A tryptophan in a loop just ahead of the Cys-Gly-Pro-Cys motif is the most distinctive residue of this site. The target is thioredoxin, a small redox protein, from Micrococcales (the sequence may be one domain of it), and the binder is an 88-residue minibinder. Every structure and outcome here is computed, so anything said about binding is an inference with no measurement behind it.

Target sequence: MTAKATTSATFEQDVLQADGPVLVDFWAEWCGPCRMVSPVLDEIAAENPDKITVLKLNVDENPDLAMKYQITSIPAMKVFDKGEVKTSIIGAKPKFALEQDLADYLK

Starting binder: MSREEALKIVEEIGEYVFEQTGKPNLLKLDNKEVFESLIDLARKFMEAKSKEEEEKPLEEIEKLFDKHGISPNVYFMARIVLLQYKRR

Predicted structure:
Amino acid sequence: MTAKATTSATFEQDVLQADGPVLVDFWAEWCGPCRMVSPVLDEIAAENPDKITVLKLNVDENPDLAMKYQITSIPAMKVFDKGEVKTSIIGAKPKFALEQDLADYLK
Amino acid sequence: MSREEALKIVEEIGEYVFEQTGKPNLLKLDNKEVFESLIDLARKFMEAKSKEEEEKPLEEIEKLFDKHGISPNVYFMARIVLLQYKRR
Repeated sequence: MTAKATTSATFEQDVLQADGPVLVDFWAEWCGPCRMVSPVLDEIAAENPDKITVLKLNVDENPDLAMKYQITSIPAMKVFDKGEVKTSIIGAKPKFALEQDLADYLK
Repeated sequence: MSREEALKIVEEIGEYVFEQTGKPNLLKLDNKEVFESLIDLARKFMEAKSKEEEEKPLEEIEKLFDKHGISPNVYFMARIVLLQYKRR
């Protein structure tokens, strides 16, 4: 399962009004470490499809959302649940560390 | 665009950086090279006619910041402010 994109135009529906937890992966094309994290997040989503949704947001294309959610570096990930940010994860991490950060959602 | 308009963008970058970090002067605008170059590069970015043309002035800002010891996070914040300013 490959994570789909969300944008300023779709974010309300995709993320804020979603029925369950959504991890948003903030990335940009020039970000080398983002390319290392993205397939790990795809893997976690594929292994946990009923527990968490992963979406990707390009900060170069959607700077308004990057500013709104106070993104100051990438890769950055934020878990939204019930329209609110519940968890923030900053920086590239191996799968086991990301799973530890997400443990409350993966149970 | 005018120098005054470009200066307002540079000021907005500084305000955003301070808002996020709580630290003044992370842009090092008291250094004349940084100050004048950032104004000129912000103008060039705003005058670019495509996303592809936007990348050269952004890369030059990154190099300017690196040369003067301004962190990659400050560059990221400057980039985001410039993109937001242009796309609003």

In the starting model, the binder's helix 4 lies across target Trp30, the stretch from Val59 to Met67 and the loop from Ile71 to Ile74. Helices 1 and 3 add a few contacts. In each round, a script makes one change to the template, meaning the best binder so far, and the variant is compared with that template.

## Round 1: Arg79Tyr

Arg79Tyr is predicted to be severely damaging. In the template, this helix 4 arginine lies against target Trp30 and forms a salt bridge with target Asp60. Tyrosine has no positive charge to offer the aspartate, which may be part of the cost, but the variant yields no reliable complex to inspect. Arg79 stays.

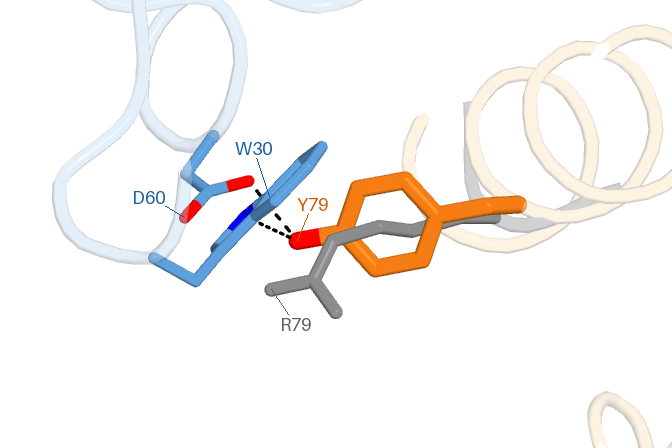
Arg79Tyr with target Trp30 and Asp60; as in all the close-ups, the old side chain is gray, the new one orange and the target's residues blue. Here and below, any dashes link polar atoms that lie close in one sampled model; a bond that most other predictions lack is treated as absent in the text.

## Round 2: Val81Phe

Val81Phe is superior by the score. Both the valine and the phenylalanine, on helix 4, only graze target Met67, so direct contact explains little. Elsewhere, binder Glu55 no longer sits near target Asp60, and separating two negative charges may help. Phe81 joins the template.

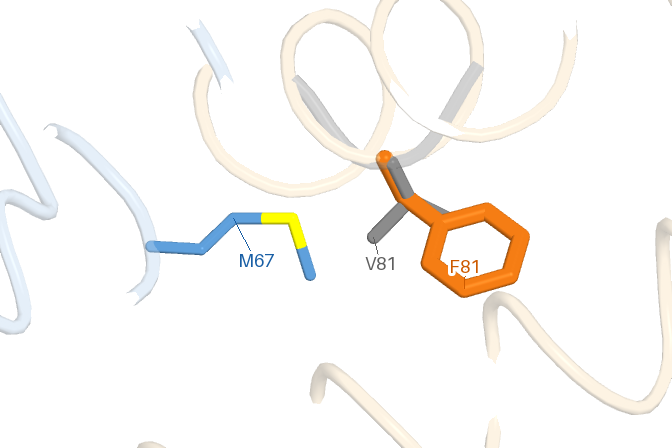
Val81Phe beside target Met67.

## Round 3: Phe76His

Phe76His comes out far inferior by the score. Phe76, on helix 4, has the widest reach of any binder residue, touching target Trp30, Val59, Ile71, Thr72, Ser73 and Ile74. Histidine's more polar ring may suit this largely nonpolar pocket poorly, although the variant has no dependable pose to confirm that. The template keeps Phe76.

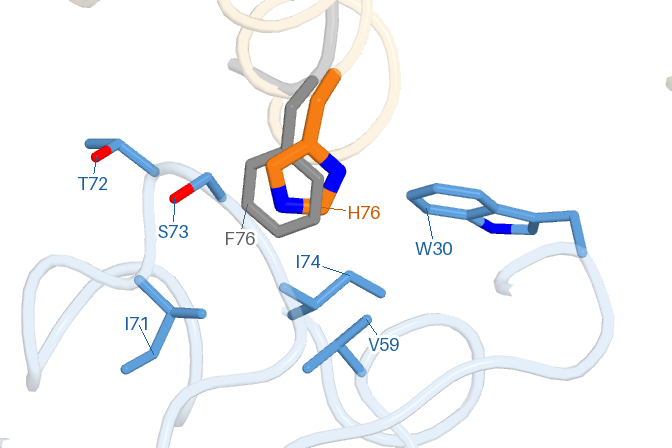
Phe76His among target Trp30, Val59, Ile71, Thr72, Ser73 and Ile74.

## Round 4: Phe76Trp

With Phe76Trp, the prediction is heavily damaging. Tryptophan is aromatic and mostly nonpolar, but its double ring may be too bulky for the space phenylalanine fills between target Trp30 and the Ile71 to Ile74 loop. The modelling settles on no convincing complex, and the change is dropped.

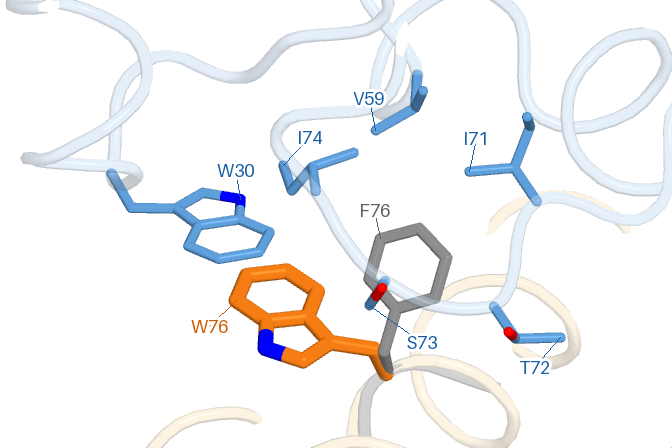
Phe76Trp, overlaid on the earlier design's pose, with target Trp30, Val59, Ile71, Thr72, Ser73 and Ile74.

## Round 5: Phe76Asp

Phe76Asp is predicted to do major damage. The binder can no longer be placed with confidence. Aspartate would bring a negative charge to where the ring met target Val59, Ile71 and Ile74, and burying a charge without a partner is usually costly. Phe76 remains.

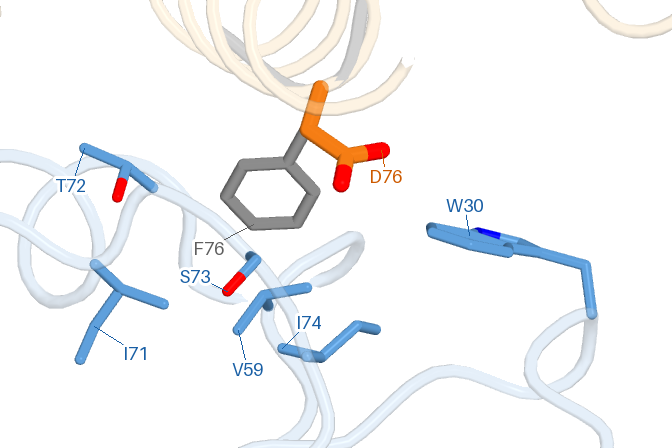
Phe76Asp, superimposed on the earlier design's pose, with target Trp30, Val59, Ile71, Thr72, Ser73 and Ile74.

## Round 6: Leu83Arg

By the score, Leu83Arg is inferior by a wide margin. Leu83, on helix 4, rests against target Asp60 and Pro63. Arginine keeps both contacts and adds a salt bridge to Asp60, while binder Glu55 moves back near that same aspartate.

The new bridge looks attractive, but Asp60 already has a partner in binder Arg79. A compact nonpolar side chain probably suits the neighbouring proline better than a long charged one. Leucine is retained.

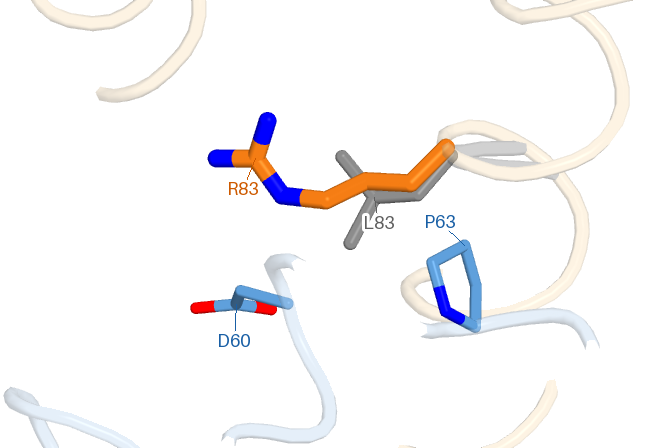
Leu83Arg against target Asp60 and Pro63.

## Round 7: Arg79Met

Arg79Met is also expected to be very damaging. Methionine is long and flexible and could in principle lie along target Trp30, but it cannot replace the salt bridge to target Asp60. No trustworthy pose emerges, so the missing charge is only a plausible cause. The template is unchanged.

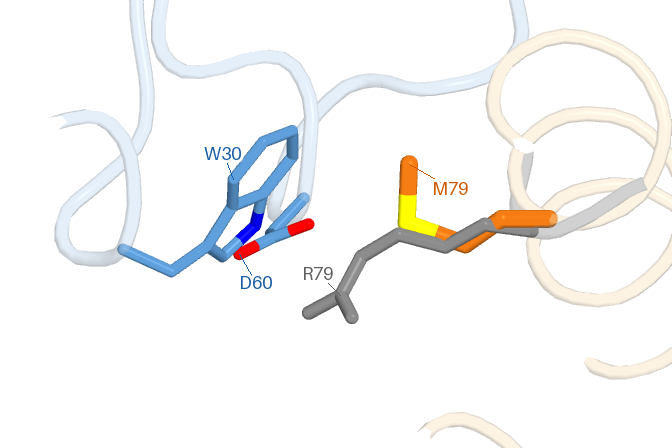
Arg79Met near target Trp30 and Asp60.

## Round 8: Phe35Leu

Phe35Leu is predicted to be advantageous. Position 35 is on binder helix 2, and neither side chain makes lasting contact with the target. The contacts therefore don't explain the gain, which might come from packing within the binder. The template now carries Leu35 and Phe81.

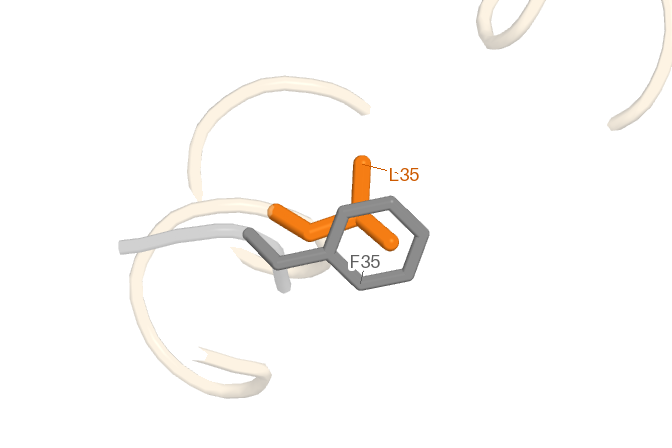
Phe35Leu, with no target residue close enough to be drawn.

## Round 9: Leu83Ala

Leu83Ala proves far inferior by the score. Alanine still touches target Pro63 but no longer reaches target Asp60. Binder Arg87 picks up contact with Pro63 and a hydrogen bond to the backbone of target Glu61, without making up the loss. Taken with the arginine result, this suggests that position 83 needs both nonpolar character and enough bulk. Leu83 stays.

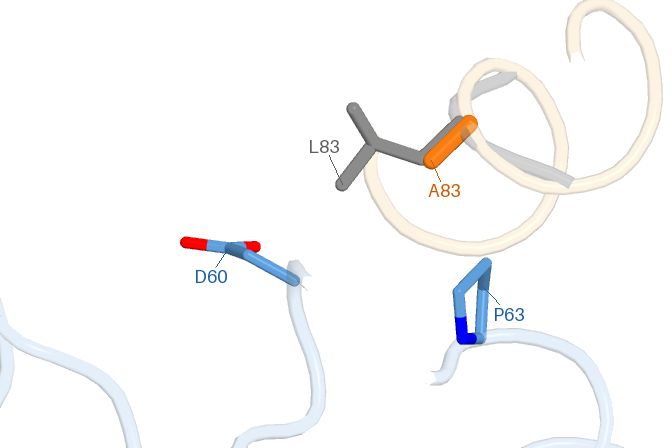
Leu83Ala with target Asp60 and Pro63.

## Round 10: Arg87Met

The prediction for Arg87Met is damaging. In the current template this arginine, at the end of helix 4, only brushes target Asp60. Methionine settles against target Pro63, but binder Gln84 loses its hydrogen bond to the backbone of target Asp64. That bond, or a positive charge near an acidic patch, may be worth more than the added packing. The change is not kept.

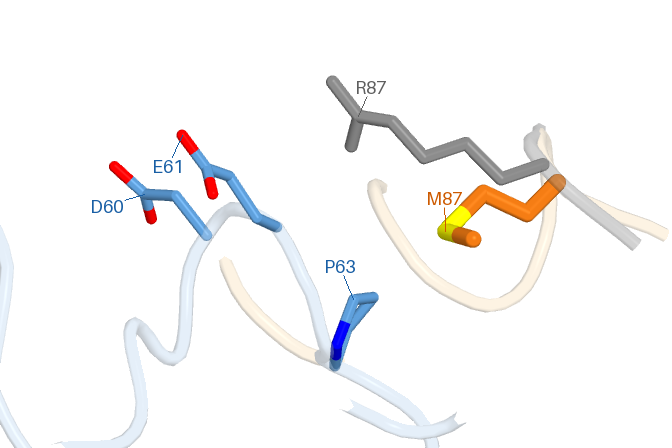
Arg87Met near target Asp60, Glu61 and Pro63.

## Round 11: Phe76Pro

Phe76Pro is strongly damaging in the prediction, and no credible complex results. The ring that spanned target Trp30, Val59 and the Ile71 to Ile74 loop is gone. Proline also lacks a backbone NH and restricts the chain, so it may distort this early part of helix 4. The template holds.

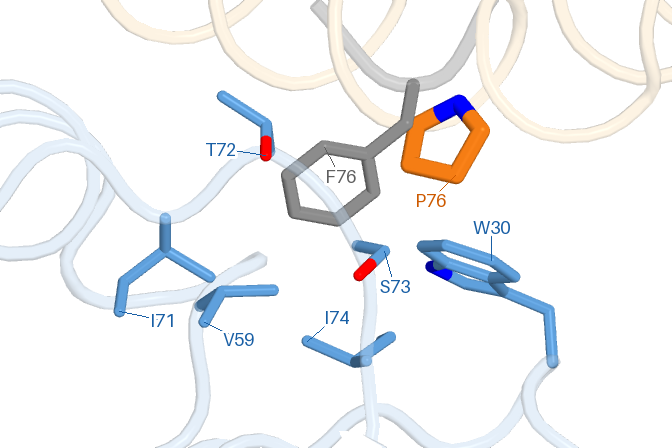
Phe76Pro among target Trp30, Val59, Ile71, Thr72, Ser73 and Ile74.

## Round 12: Lys51Gln

Lys51Gln is inferior by the score. The lysine reaches from helix 3 to form a salt bridge with target Glu61, whereas neutral glutamine finds no stable partner on the target. Binder Gln20 also loses contact with target Thr72. The charge pair appears useful even at the edge of the interface, and Lys51 is kept.

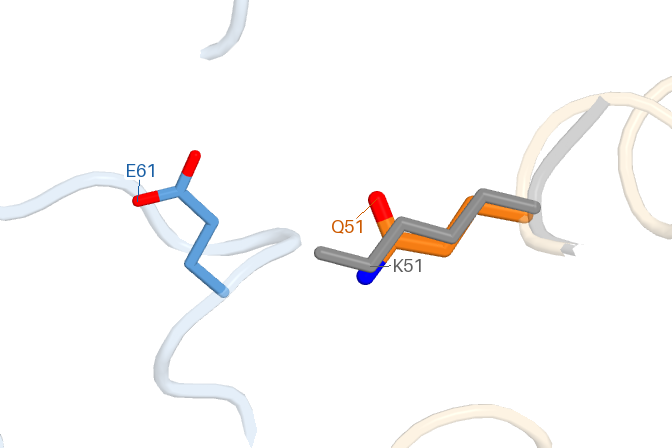
Lys51Gln beside target Glu61.

## Round 13: Ile80Thr

Ile80Thr is predicted to be highly damaging. Isoleucine, in the middle of helix 4, fits against target Val59, Pro63 and Met67. Threonine keeps the last two but loses Val59, and binder Glu55 again approaches target Asp60. Both side chains are beta-branched, so the likely problem is a shorter, more polar residue on a hydrophobic patch. Ile80 remains.

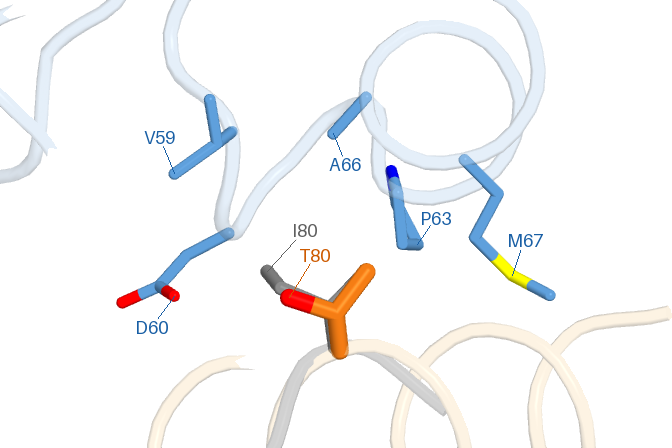
Ile80Thr with target Val59, Asp60, Pro63, Ala66 and Met67.

## Round 14: Phe76Tyr

The score rates Phe76Tyr as greatly inferior. Tyrosine adds only a hydroxyl to the ring, yet the variant has no reliable placement on the target. If the ring's tip sits snugly near target Val59 and Ile71, there may be neither room nor a hydrogen-bonding partner for that hydroxyl. Phenylalanine is retained.

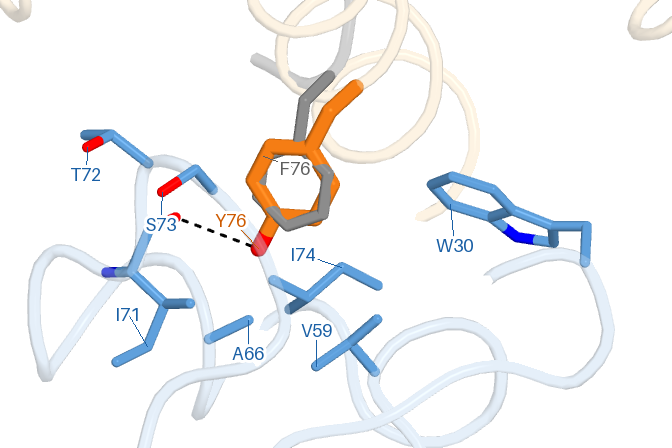
Phe76Tyr with target Trp30, Val59, Ala66, Ile71, Thr72, Ser73 and Ile74.

## Round 15: Arg79Tyr

Arg79Tyr, now made on the template carrying Leu35 and Phe81, is predicted to be damaging, though less so than in round 1. This time there is a pose to read. Tyrosine packs against target Trp30 and Asp60 and hydrogen bonds to both, but the salt bridge is gone. Binder Ile80 gains contact with target Ala66, while binder Leu83 loses target Asp60.

Neutral hydrogen bonds seem an incomplete substitute for the charge pair, which fits the methionine result too. Arg79 stays.

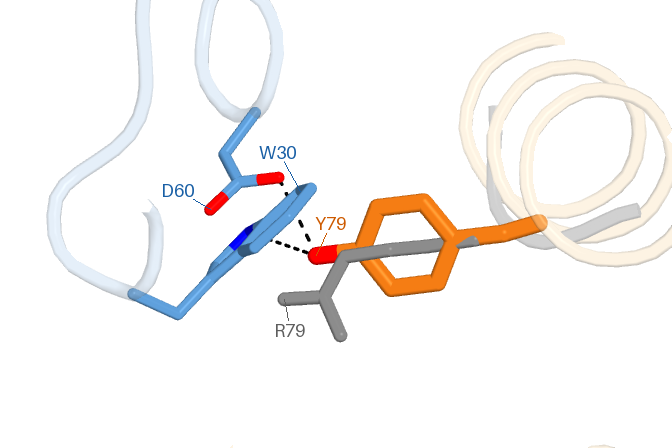
Arg79Tyr against target Trp30 and Asp60.

## Round 16: Phe76Asn

For Phe76Asn, the predicted effect is severely damaging. No well-defined complex is left to compare with the phenylalanine's hold on target Trp30, Val59 and the Ile71 to Ile74 loop. Asparagine is uncharged, but its amide needs hydrogen-bonding partners that this pocket may not supply. The change is discarded.

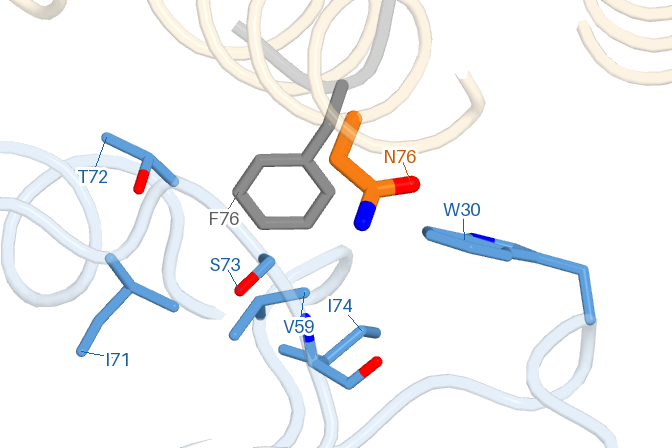
Phe76Asn among target Trp30, Val59, Ile71, Thr72, Ser73 and Ile74.

## Round 17: Ala6Leu

Ala6Leu comes out superior by the score. This helix 1 position has no consistent contact with the target as either alanine or leucine, so the interface offers no explanation. The larger side chain may help the binder's helices pack together. Leu6 is carried forward with Leu35 and Phe81.

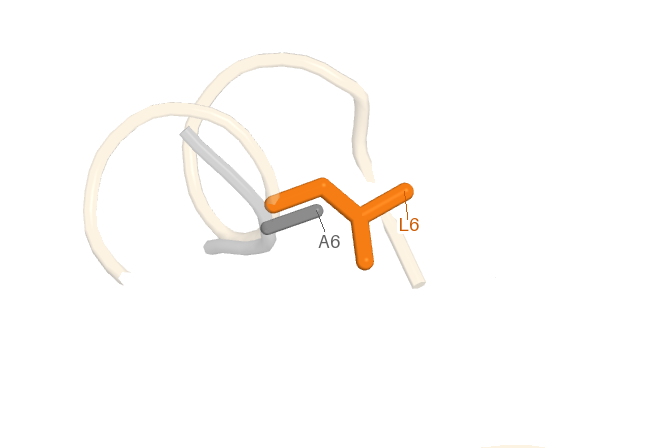
Ala6Leu, with no target residue near enough to appear.

## Round 18: Lys32Glu

Lys32Glu is predicted to be tolerated, with essentially no change. Neither side chain at this helix 2 position engages the target steadily, which probably explains why reversing the charge matters so little. With nothing gained, the template keeps Lys32.

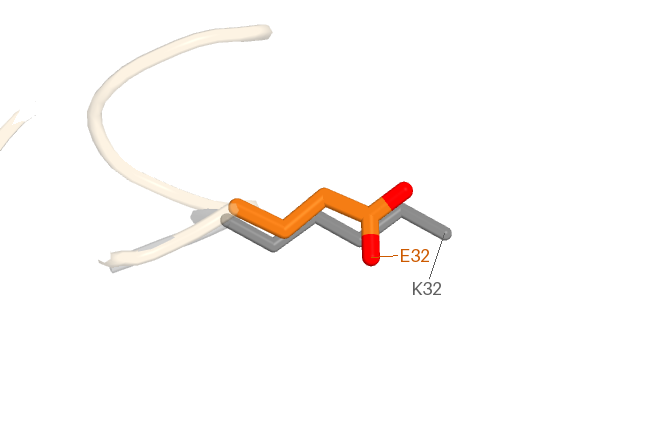
Lys32Glu, with no target residue within drawing distance.

## Round 19: Phe76Thr

Phe76Thr is tolerated in the prediction, about level with the template. Threonine keeps target Trp30, Thr72 and Ser73 but gives up Val59, Ile71 and Ile74. Its neighbours adjust: binder Tyr75 now leans on target Trp30, and binder Ile80 trades target Val59 for Ile71.

That repacking may compensate for the missing ring, so a large aromatic is not strictly required here. The earlier changes at 76 were made on templates without Leu6, so threonine's own properties cannot be separated from the effect of the background. Phe76 stays.

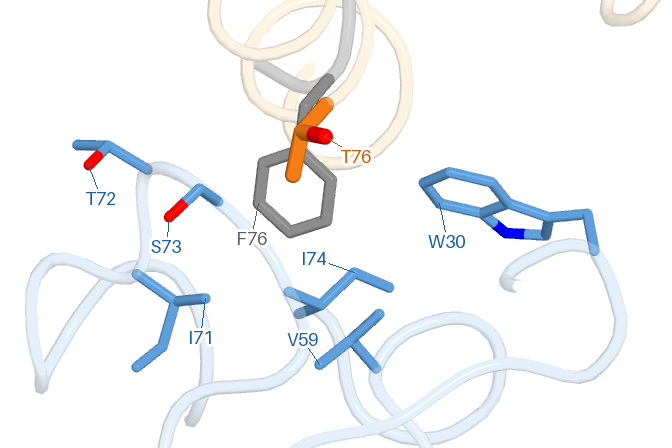
Phe76Thr among target Trp30, Val59, Ile71, Thr72, Ser73 and Ile74.

## What the predictions favor

The best design overall is the round 17 template, with Ala6Leu, Phe35Leu and Val81Phe. It is far superior to the start by the score, and its interface is modelled with confidence.

Final binder: MSREELLKIVEEIGEYVFEQTGKPNLLKLDNKEVLESLIDLARKFMEAKSKEEEEKPLEEIEKLFDKHGISPNVYFMARIFLLQYKRR

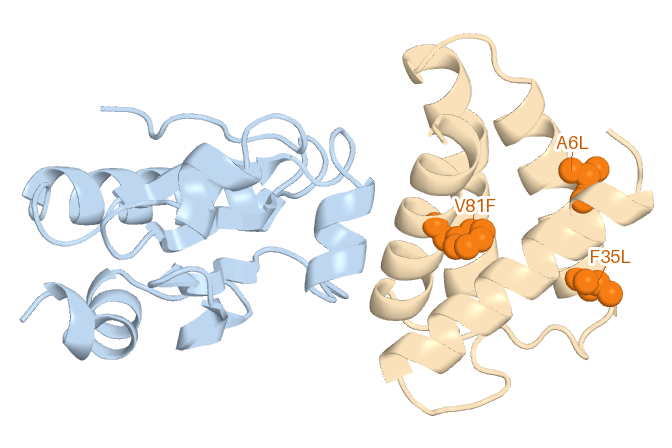
The whole final complex, with the target pale blue, the binder pale orange and the side chains that differ from the start as orange spheres.

All three gains come at positions with little or no target contact, so once the binding face fits, the supporting scaffold is worth exploring.

Helix 4 carries the interface. The predictions favor phenylalanine at binder position 76, in the pocket formed by target Trp30, Val59 and Ile71 to Ile74, with threonine the only replacement tried that keeps pace. At 79 they favor arginine, which both lies on target Trp30 and pairs with Asp60. Positions 80 and 83 want sizeable aliphatic side chains, isoleucine and leucine, to cover the target surface around Val59, Pro63 and Met67.

Around that core, the predictions favor Lys51 paired with target Glu61, Arg87 over methionine, and an intact hydrogen bond from Gln84 to the backbone of target Asp64. Binder Tyr16 and Met77 rest on target Met67 and Thr72 respectively, though neither is tested.

The things to avoid are His, Trp, Tyr, Asp, Asn or Pro at 76, neutral replacements at 51 and 79, a smaller polar residue at 80, a tiny or positively charged one at 83, and probably any binder acid close to target Asp60.